Biochemist: The target is PatD, a heterocyst frequency control protein from Cyanobacteriota, and the design is a 74-residue minibinder.

Target sequence: MMLFDEAIYGGLRSHSESMLAQVSEPGENCAGRAELQPIFAQLQQQFQQQIVTLNLEGLEGAIASLLASLHTEMGKQIRLLGMDLMFLQTARQPETRQQRLTQIGDRLRLLISYCDAAMSIGTKEEG

Starting binder: PDFDSYDDLIDFMVLHYIFMARQYGLDPEDPRLFDEVADMLVEVIEDELGRPVDRAEMRRVLRARIRRLKRELS

A model of the two together, with the target as the first chain:
Amino acid sequence: MMLFDEAIYGGLRSHSESMLAQVSEPGENCAGRAELQPIFAQLQQQFQQQIVTLNLEGLEGAIASLLASLHTEMGKQIRLLGMDLMFLQTARQPETRQQRLTQIGDRLRLLISYCDAAMSIGTKEEG
Amino acid sequence: PDFDSYDDLIDFMVLHYIFMARQYGLDPEDPRLFDEVADMLVEVIEDELGRPVDRAEMRRVLRARIRRLKRELS
Repeated sequence: MMLFDEAIYGGLRSHSESMLAQVSEPGENCAGRAELQPIFAQLQQQFQQQIVTLNLEGLEGAIASLLASLHTEMGKQIRLLGMDLMFLQTARQPETRQQRLTQIGDRLRLLISYCDAAMSIGTKEEG
Repeated sequence: PDFDSYDDLIDFMVLHYIFMARQYGLDPEDPRLFDEVADMLVEVIEDELGRPVDRAEMRRVLRARIRRLKRELS
């Protein structure tokens, strides 16, 4: 059996990919944050309700420490992502908007990699 | 939105920073939290002004504004 429910990280990963797809669409024509904000709300809710609350005490110490580190890094990126989305609304110049969209994409790629790392840890322990 | 003054932009950013901190149950005056976002805040100011600012001075301004606005929101 798995050490923990991988669907927790898979859900966060899926929200991050949905946002990344919106940020990466060719010929960005939208109001910027209209399509991103609902997905971010789901991503934020998934993290706060299911990852932050995850009980790591039953896990082997090295695994628990590694997951705690990943959760800490996820939290930092999610807080910064929320600020990025807010400041995207204030960007008047096209170049400034593109700069912020690129940064949002980079944070989402980091979040995806953290989710993959967390799920990989669970897979190793299953064996 | 267009800001009438530099102070309006700073107030906007600082209020959202305070609301973000509260949303996560964090203290907006915690220097570790502020250090996490400070470069982003300064960069937003520079982007909106179209020129660089004195980073050390801007960080002092932002921290002072955080303290003042946090108190007023309490």

Where do they meet?

Structural biologist: On a mostly helical surface. PatD offers a hydrophobic patch of L80, M83, M86 and F87, bordered by Q44, Q48, K76 and R79 at one end and by T90, R92, T96 and R100 at the other. The binder covers it mainly with helices 1 and 2. All structures and binding effects here are computed, and only experiments could confirm them.

Biochemist: With the starting binder as the incumbent, what does F12Y/M20N/M40S do?

Structural biologist: It is predicted to destabilize the complex greatly. On the binder's helix 1, F12 lies against the target's M86, F87 and T90, and M20 against R79 and M83. From helix 2, M40 covers the target's L80, M83 and F87. The candidate has no reliable bound arrangement. Making these side chains more polar may remove hydrophobic contact that this incumbent depends on.

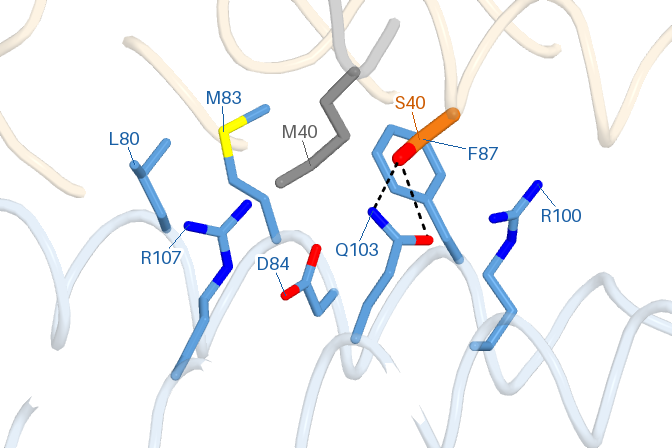
M40S near target L80, M83 and F87, with the old side chain gray, the new one orange and target residues blue. Only one of the repeated predictions is pictured each time, with dashes for its possible hydrogen bonds; the text goes by what most predictions agree on, which may be fewer bonds.

Biochemist: And just M20N/M40S?

Structural biologist: Again, a large destabilization is predicted. Keeping the binder's F12 does not restore a trustworthy docking when both methionines give way to shorter, polar residues, so the loss does not require F12Y.

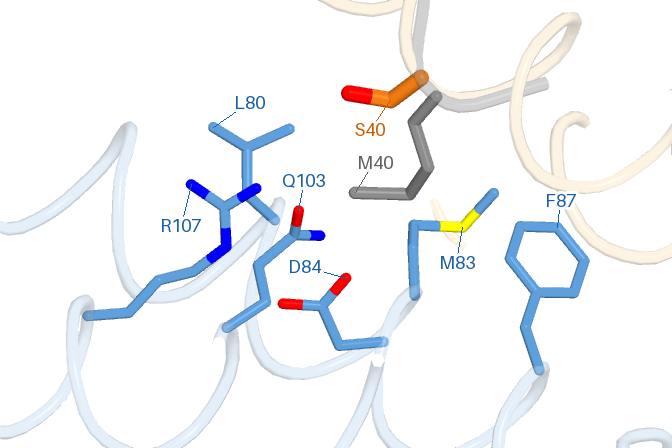
M40S overlaid on the earlier design's pose, beside target L80, M83, D84 and F87.

Biochemist: What about M20N alone?

Structural biologist: That is enough to destabilize the predicted complex severely. The binder's M20 reaches target R79 and M83, whereas the asparagine variant cannot be placed with confidence. I infer that the interface, as it stands in this incumbent, relies on methionine's long, flexible, nonpolar chain.

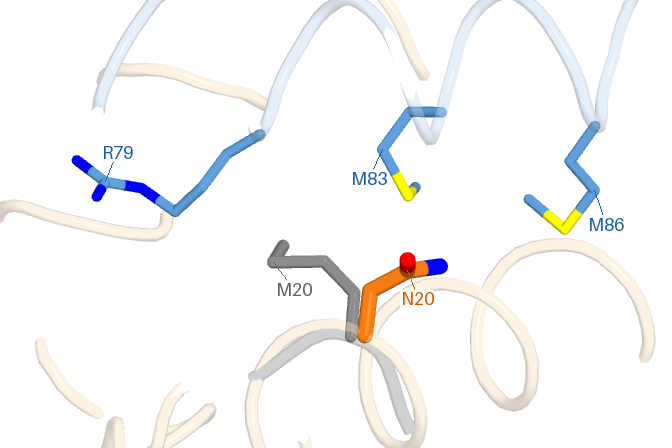
M20N superimposed on the earlier design's pose, with target R79, M83 and M86.

Biochemist: How does D2N/L41V/D47E fare?

Structural biologist: The modelled complex is far less stable. In the incumbent, the binder's loop residue D2 forms a salt bridge with target R92. On helix 2, L41 touches target F87, and D47 rests on T96 while pairing with R100. The mutations remove a charge, shorten a hydrophobic side chain and lengthen an acid. With no dependable structure for the candidate, I cannot say which matters most.

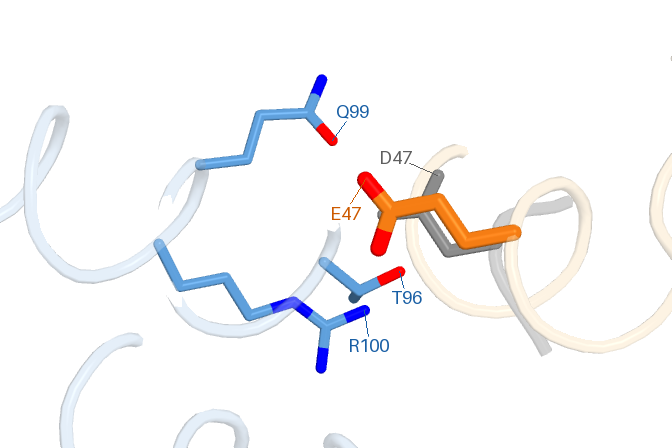
D47E laid onto the earlier design's pose, near target T96, Q99 and R100.

Biochemist: What happens with E36D?

Structural biologist: It is predicted to destabilize the complex. E36, on the binder's helix 2, lies against target K76 and makes a salt bridge with R79. Aspartate keeps the charge but is a methylene shorter, so reach probably matters, although the candidate's own placement is uncertain.

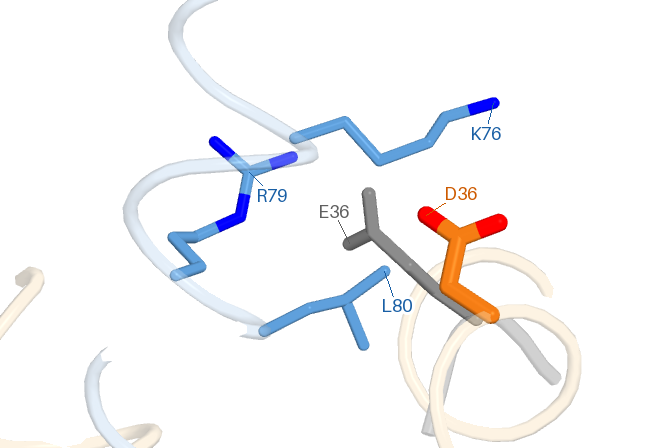
E36D beside target K76, R79 and L80.

Biochemist: And H16E/Y24F/L41F?

Structural biologist: Predicted stability is about the same, so the incumbent stays. On the binder's helix 1, E16 touches target M86 as histidine does. F24 lacks the tyrosine hydroxyl and loses the hydrogen bond to target Q44, but keeps Q48 and R79 and picks up F47. The larger F41 reaches target M83 as well as F87. These changes may offset each other, or each may matter little.

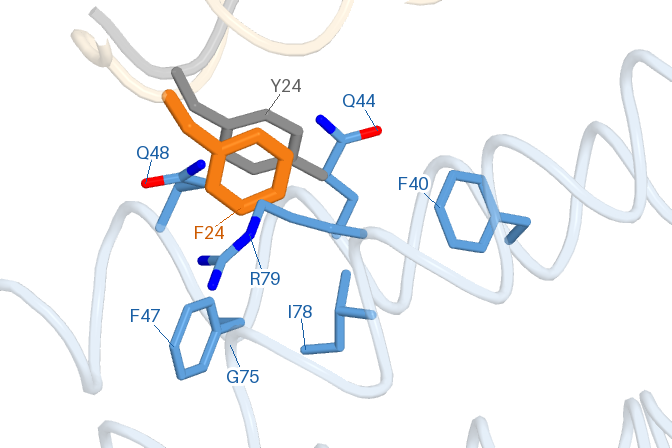
Y24F among target Q44, F47, Q48 and R79.

Biochemist: What does Y24K/D47E/E48H give?

Structural biologist: A large predicted destabilization, with no credible bound structure. The binder gives up the Y24 ring that lies against target Q44, Q48 and R79, and lengthens the acid that pairs with R100. Its E48, on helix 2, only grazes target T90, A91 and R92 to begin with. D47E again appears in an unfavorable combination, but its own effect is not isolated.

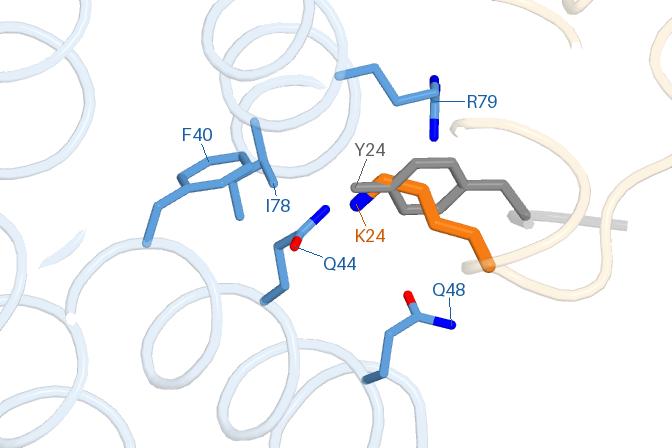
Y24K with target Q44, Q48, I78 and R79.

Biochemist: How about Q23F/E48W?

Structural biologist: This pair is predicted to stabilize the complex, and the candidate becomes the incumbent. On helix 1, binder position 23 trades a hydrogen bond to target Q44 for packing against Q44 and Q48. W48 lies against target R92 and hydrogen-bonds to it through the binder's backbone. Aromatic rings offer broad faces to glutamine and arginine side chains, which may explain the gain, though neither mutation can take sole credit. Elsewhere, the binder's F3 meets target T90, and D47 exchanges its R100 salt bridge for hydrogen bonds to T96 and the R92 backbone.

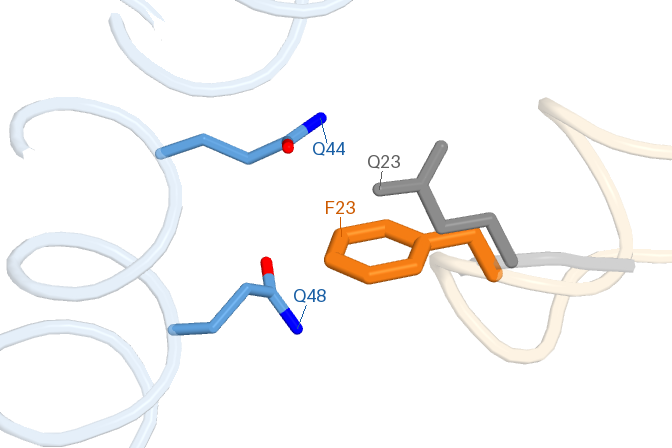
Q23F beside target Q44 and Q48.

Biochemist: With those carried forward, what does F12L/D47Y do?

Structural biologist: It sharply destabilizes the predicted complex, leaving the binder's position unresolved. Leucine removes the ring that covers target M86, F87 and T90. The binder's D47 now hydrogen-bonds to target T96 and the backbone of R92 and Q93. A compact carboxylate suits such a loop, and a bulky tyrosine probably cannot substitute, but either mutation could be responsible.

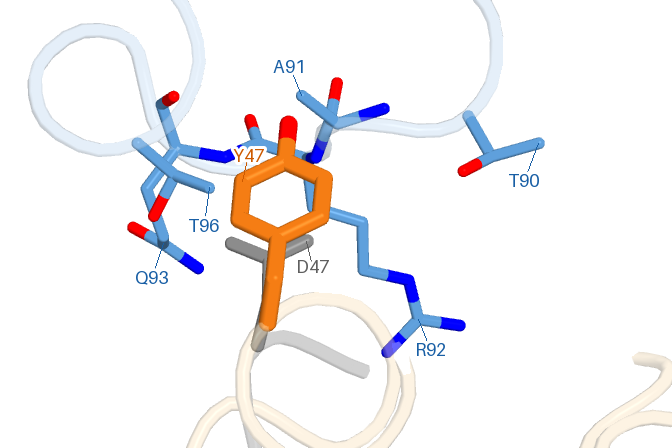
D47Y overlaid on the earlier design's pose, near target R92, Q93 and T96.

Biochemist: And H16V/E36Y?

Structural biologist: The complex is expected to be much less stable, and no convincing docking emerges. The binder's H16 touches target M86, and valine is both shorter and less comfortable in a helix. E36Y removes the negative charge beside target K76 and R79. The E36D result makes me suspect that site, without clearing H16V.

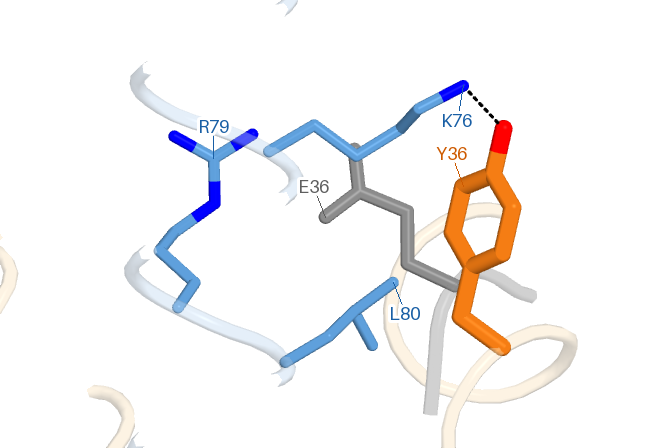
E36Y with target K76, R79 and L80.

Biochemist: What is the outcome for F12A/F23T?

Structural biologist: These mutations are predicted to destabilize the complex. Where the binder's F12 spans target M86, F87 and T90, alanine makes no lasting contact. T23 only brushes target Q44 and Q48, which F23 lies against. Both replacements seem too small to reach the surfaces that the rings cover.

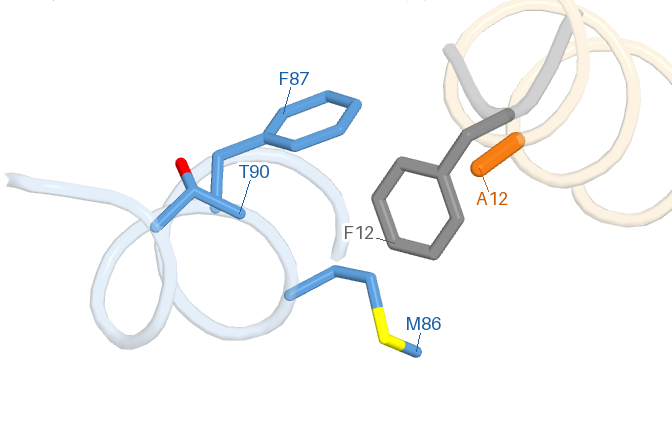
F12A near target M86, F87 and T90.

Biochemist: What about E36R/V37S?

Structural biologist: Predicted stability falls steeply, and the candidate has no well-defined binding mode. Arginine puts a positive charge where the binder's E36 faces target K76 and R79, plausibly turning attraction into repulsion. Its helix 2 neighbor V37 only skims target L80, although serine there could contribute by weakening the helix.

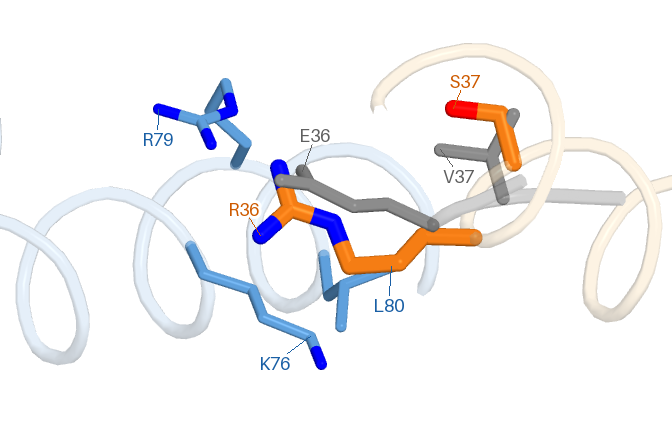
E36R/V37S placed on the earlier design's pose, with target K76, R79 and L80.

Biochemist: And V44S?

Structural biologist: It is predicted to stabilize the complex greatly, and joins Q23F/E48W in the incumbent. On the binder's helix 2, V44 touches target F87, whereas serine hydrogen-bonds to R100. Other contacts shift too. The binder's L9, M13 and V37 gain target T90, M86 and M83, respectively, while F12 leaves F87 and M40 leaves M83 and D84. This mutation is isolated, so it earns the credit. The small hydroxyl side chain may both satisfy the arginine and let the helices settle differently.

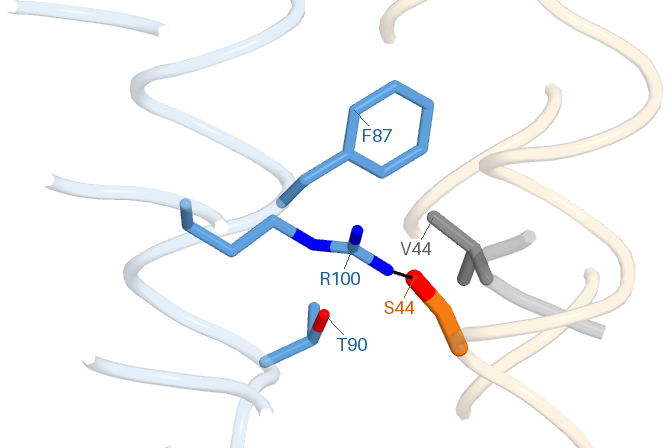
V44S with target F87, T90 and R100.

Biochemist: From there, what does M40H/E43N do?

Structural biologist: It leaves predicted stability essentially unchanged and is not kept. The binder's M40 now lies against target F87, R100 and Q103. Histidine retains F87 and hydrogen-bonds to R100 through both side chain and backbone. Further along helix 2, E43N reduces a salt bridge with target R100 to a glancing contact. The gain and loss around that arginine may cancel.

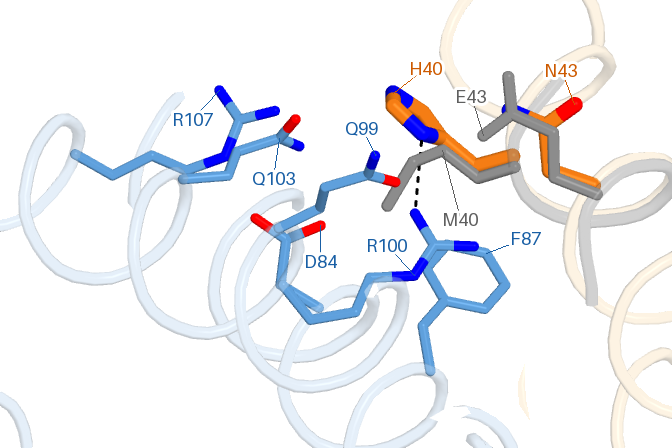
M40H/E43N near target F87, R100 and Q103.

Biochemist: How does M20Q/M40Y compare?

Structural biologist: It comes out level with the incumbent in modelled stability, so it is set aside. The binder's Q20 keeps target M83 and touches G82 in place of R79. Y40 preserves the packing on target F87, R100 and Q103, adding a hydrogen bond to Q103 and another from its backbone to R100. Extra hydrogen bonds need not bring a net gain, since polar groups must shed water to make them.

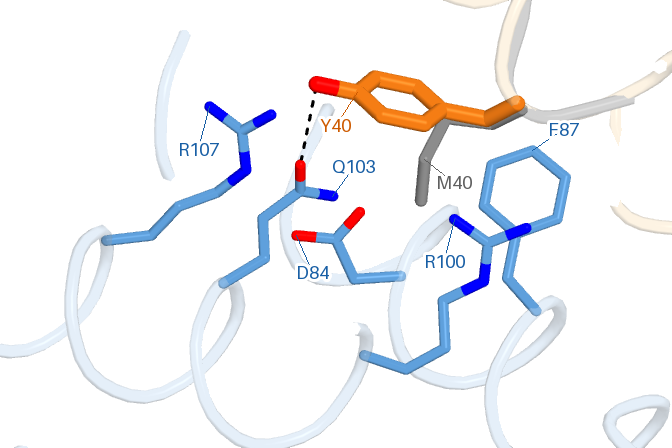
M40Y among target D84, F87, R100 and Q103.

Biochemist: And W48Y?

Structural biologist: The prediction is neutral, and W48 stays. Tyrosine makes the same packing contact and backbone hydrogen bond with target R92, suggesting that either aromatic side chain serves.

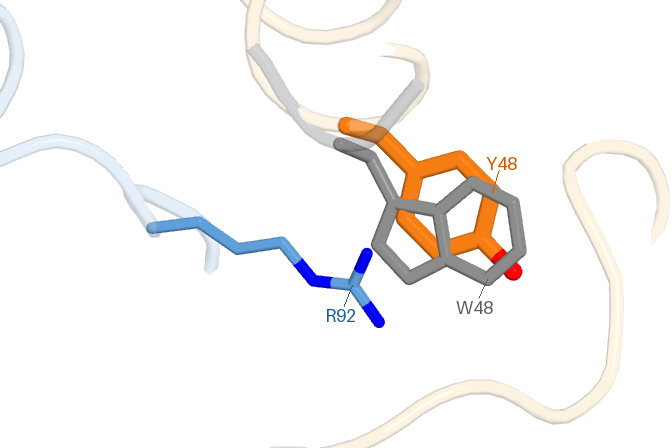
W48Y beside target R92.

Biochemist: What does F12Y/M20N/M40S do on this incumbent?

Structural biologist: Here it is predicted to stabilize the complex, and all three mutations are carried forward. The binder's Y12 keeps target M86 and T90 and adds a hydrogen bond to Q89. N20 still touches target M83, and replaces packing on R79 with a hydrogen bond to its backbone. S40 loses target Q103 but retains F87 and hydrogen-bonds to R100 through side chain and backbone.

The same mutations greatly destabilize the predicted starting complex, so the background of Q23F/V44S/E48W makes the difference. Perhaps it holds the binder where short polar groups can find partners, making the methionines dispensable. The individual shares of the gain are unknown.

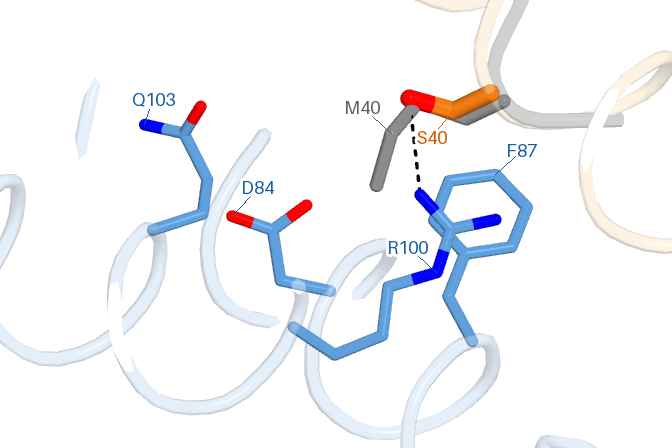
M40S with target D84, F87, R100 and Q103.

Biochemist: What about E46D?

Structural biologist: No appreciable change in stability is predicted, and the incumbent stands. Either acid at this position on the binder's helix 2 makes only marginal contact with target Q93, so there seems little to gain or lose.

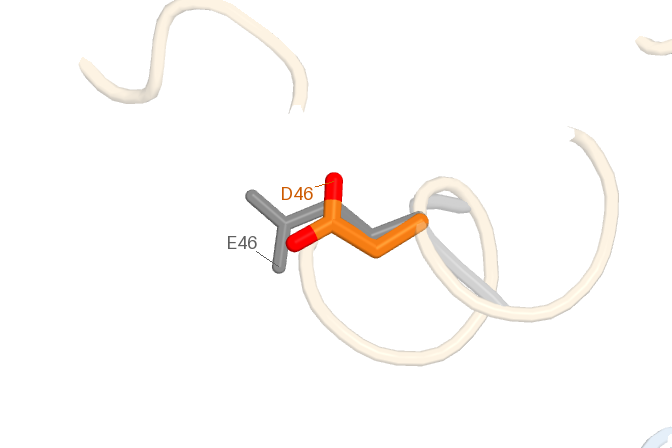
E46D, with no target residue close enough to be drawn.

Biochemist: Which design is best overall?

Structural biologist: The one carrying F12Y/M20N/Q23F/M40S/V44S/E48W. Its interface is modelled with confidence, and its complex is predicted to be far more stable than the starting one.

Final binder: PDFDSYDDLIDYMVLHYIFNARFYGLDPEDPRLFDEVADSLVESIEDWLGRPVDRAEMRRVLRARIRRLKRELS

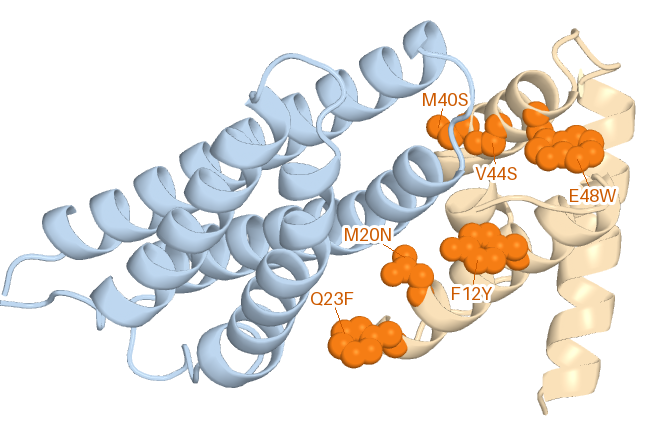
The whole final complex, with the target pale blue, the binder pale orange and side chains that differ from the start as orange spheres.

Biochemist: So what does PatD want from a binder?

Structural biologist: The predictions favor a hydrophobic center with well-placed polar groups around it. The binder's M13, Y17, V37 and L41 cover the target's M83, M86 and F87. Aromatic residues suit binder position 12 against target M86 and T90, position 23 against Q44 and Q48, and position 48 against R92. Serine at binder position 44, hydrogen-bonding to target R100, gives the clearest single gain. Glutamate is favored at position 36, facing target K76 and R79. Aspartate looks worth keeping at position 47, beside the target's R92 loop, though it is never changed alone.

The predictions argue against shortening the acid at 36 and, from combined mutations, against removing or reversing its charge, enlarging 47, putting lysine at 24, or shrinking 12 and 23. Short polar residues at 20 and 40 are favored together with Y12 once F23, S44 and W48 are present, and are best avoided in the starting background.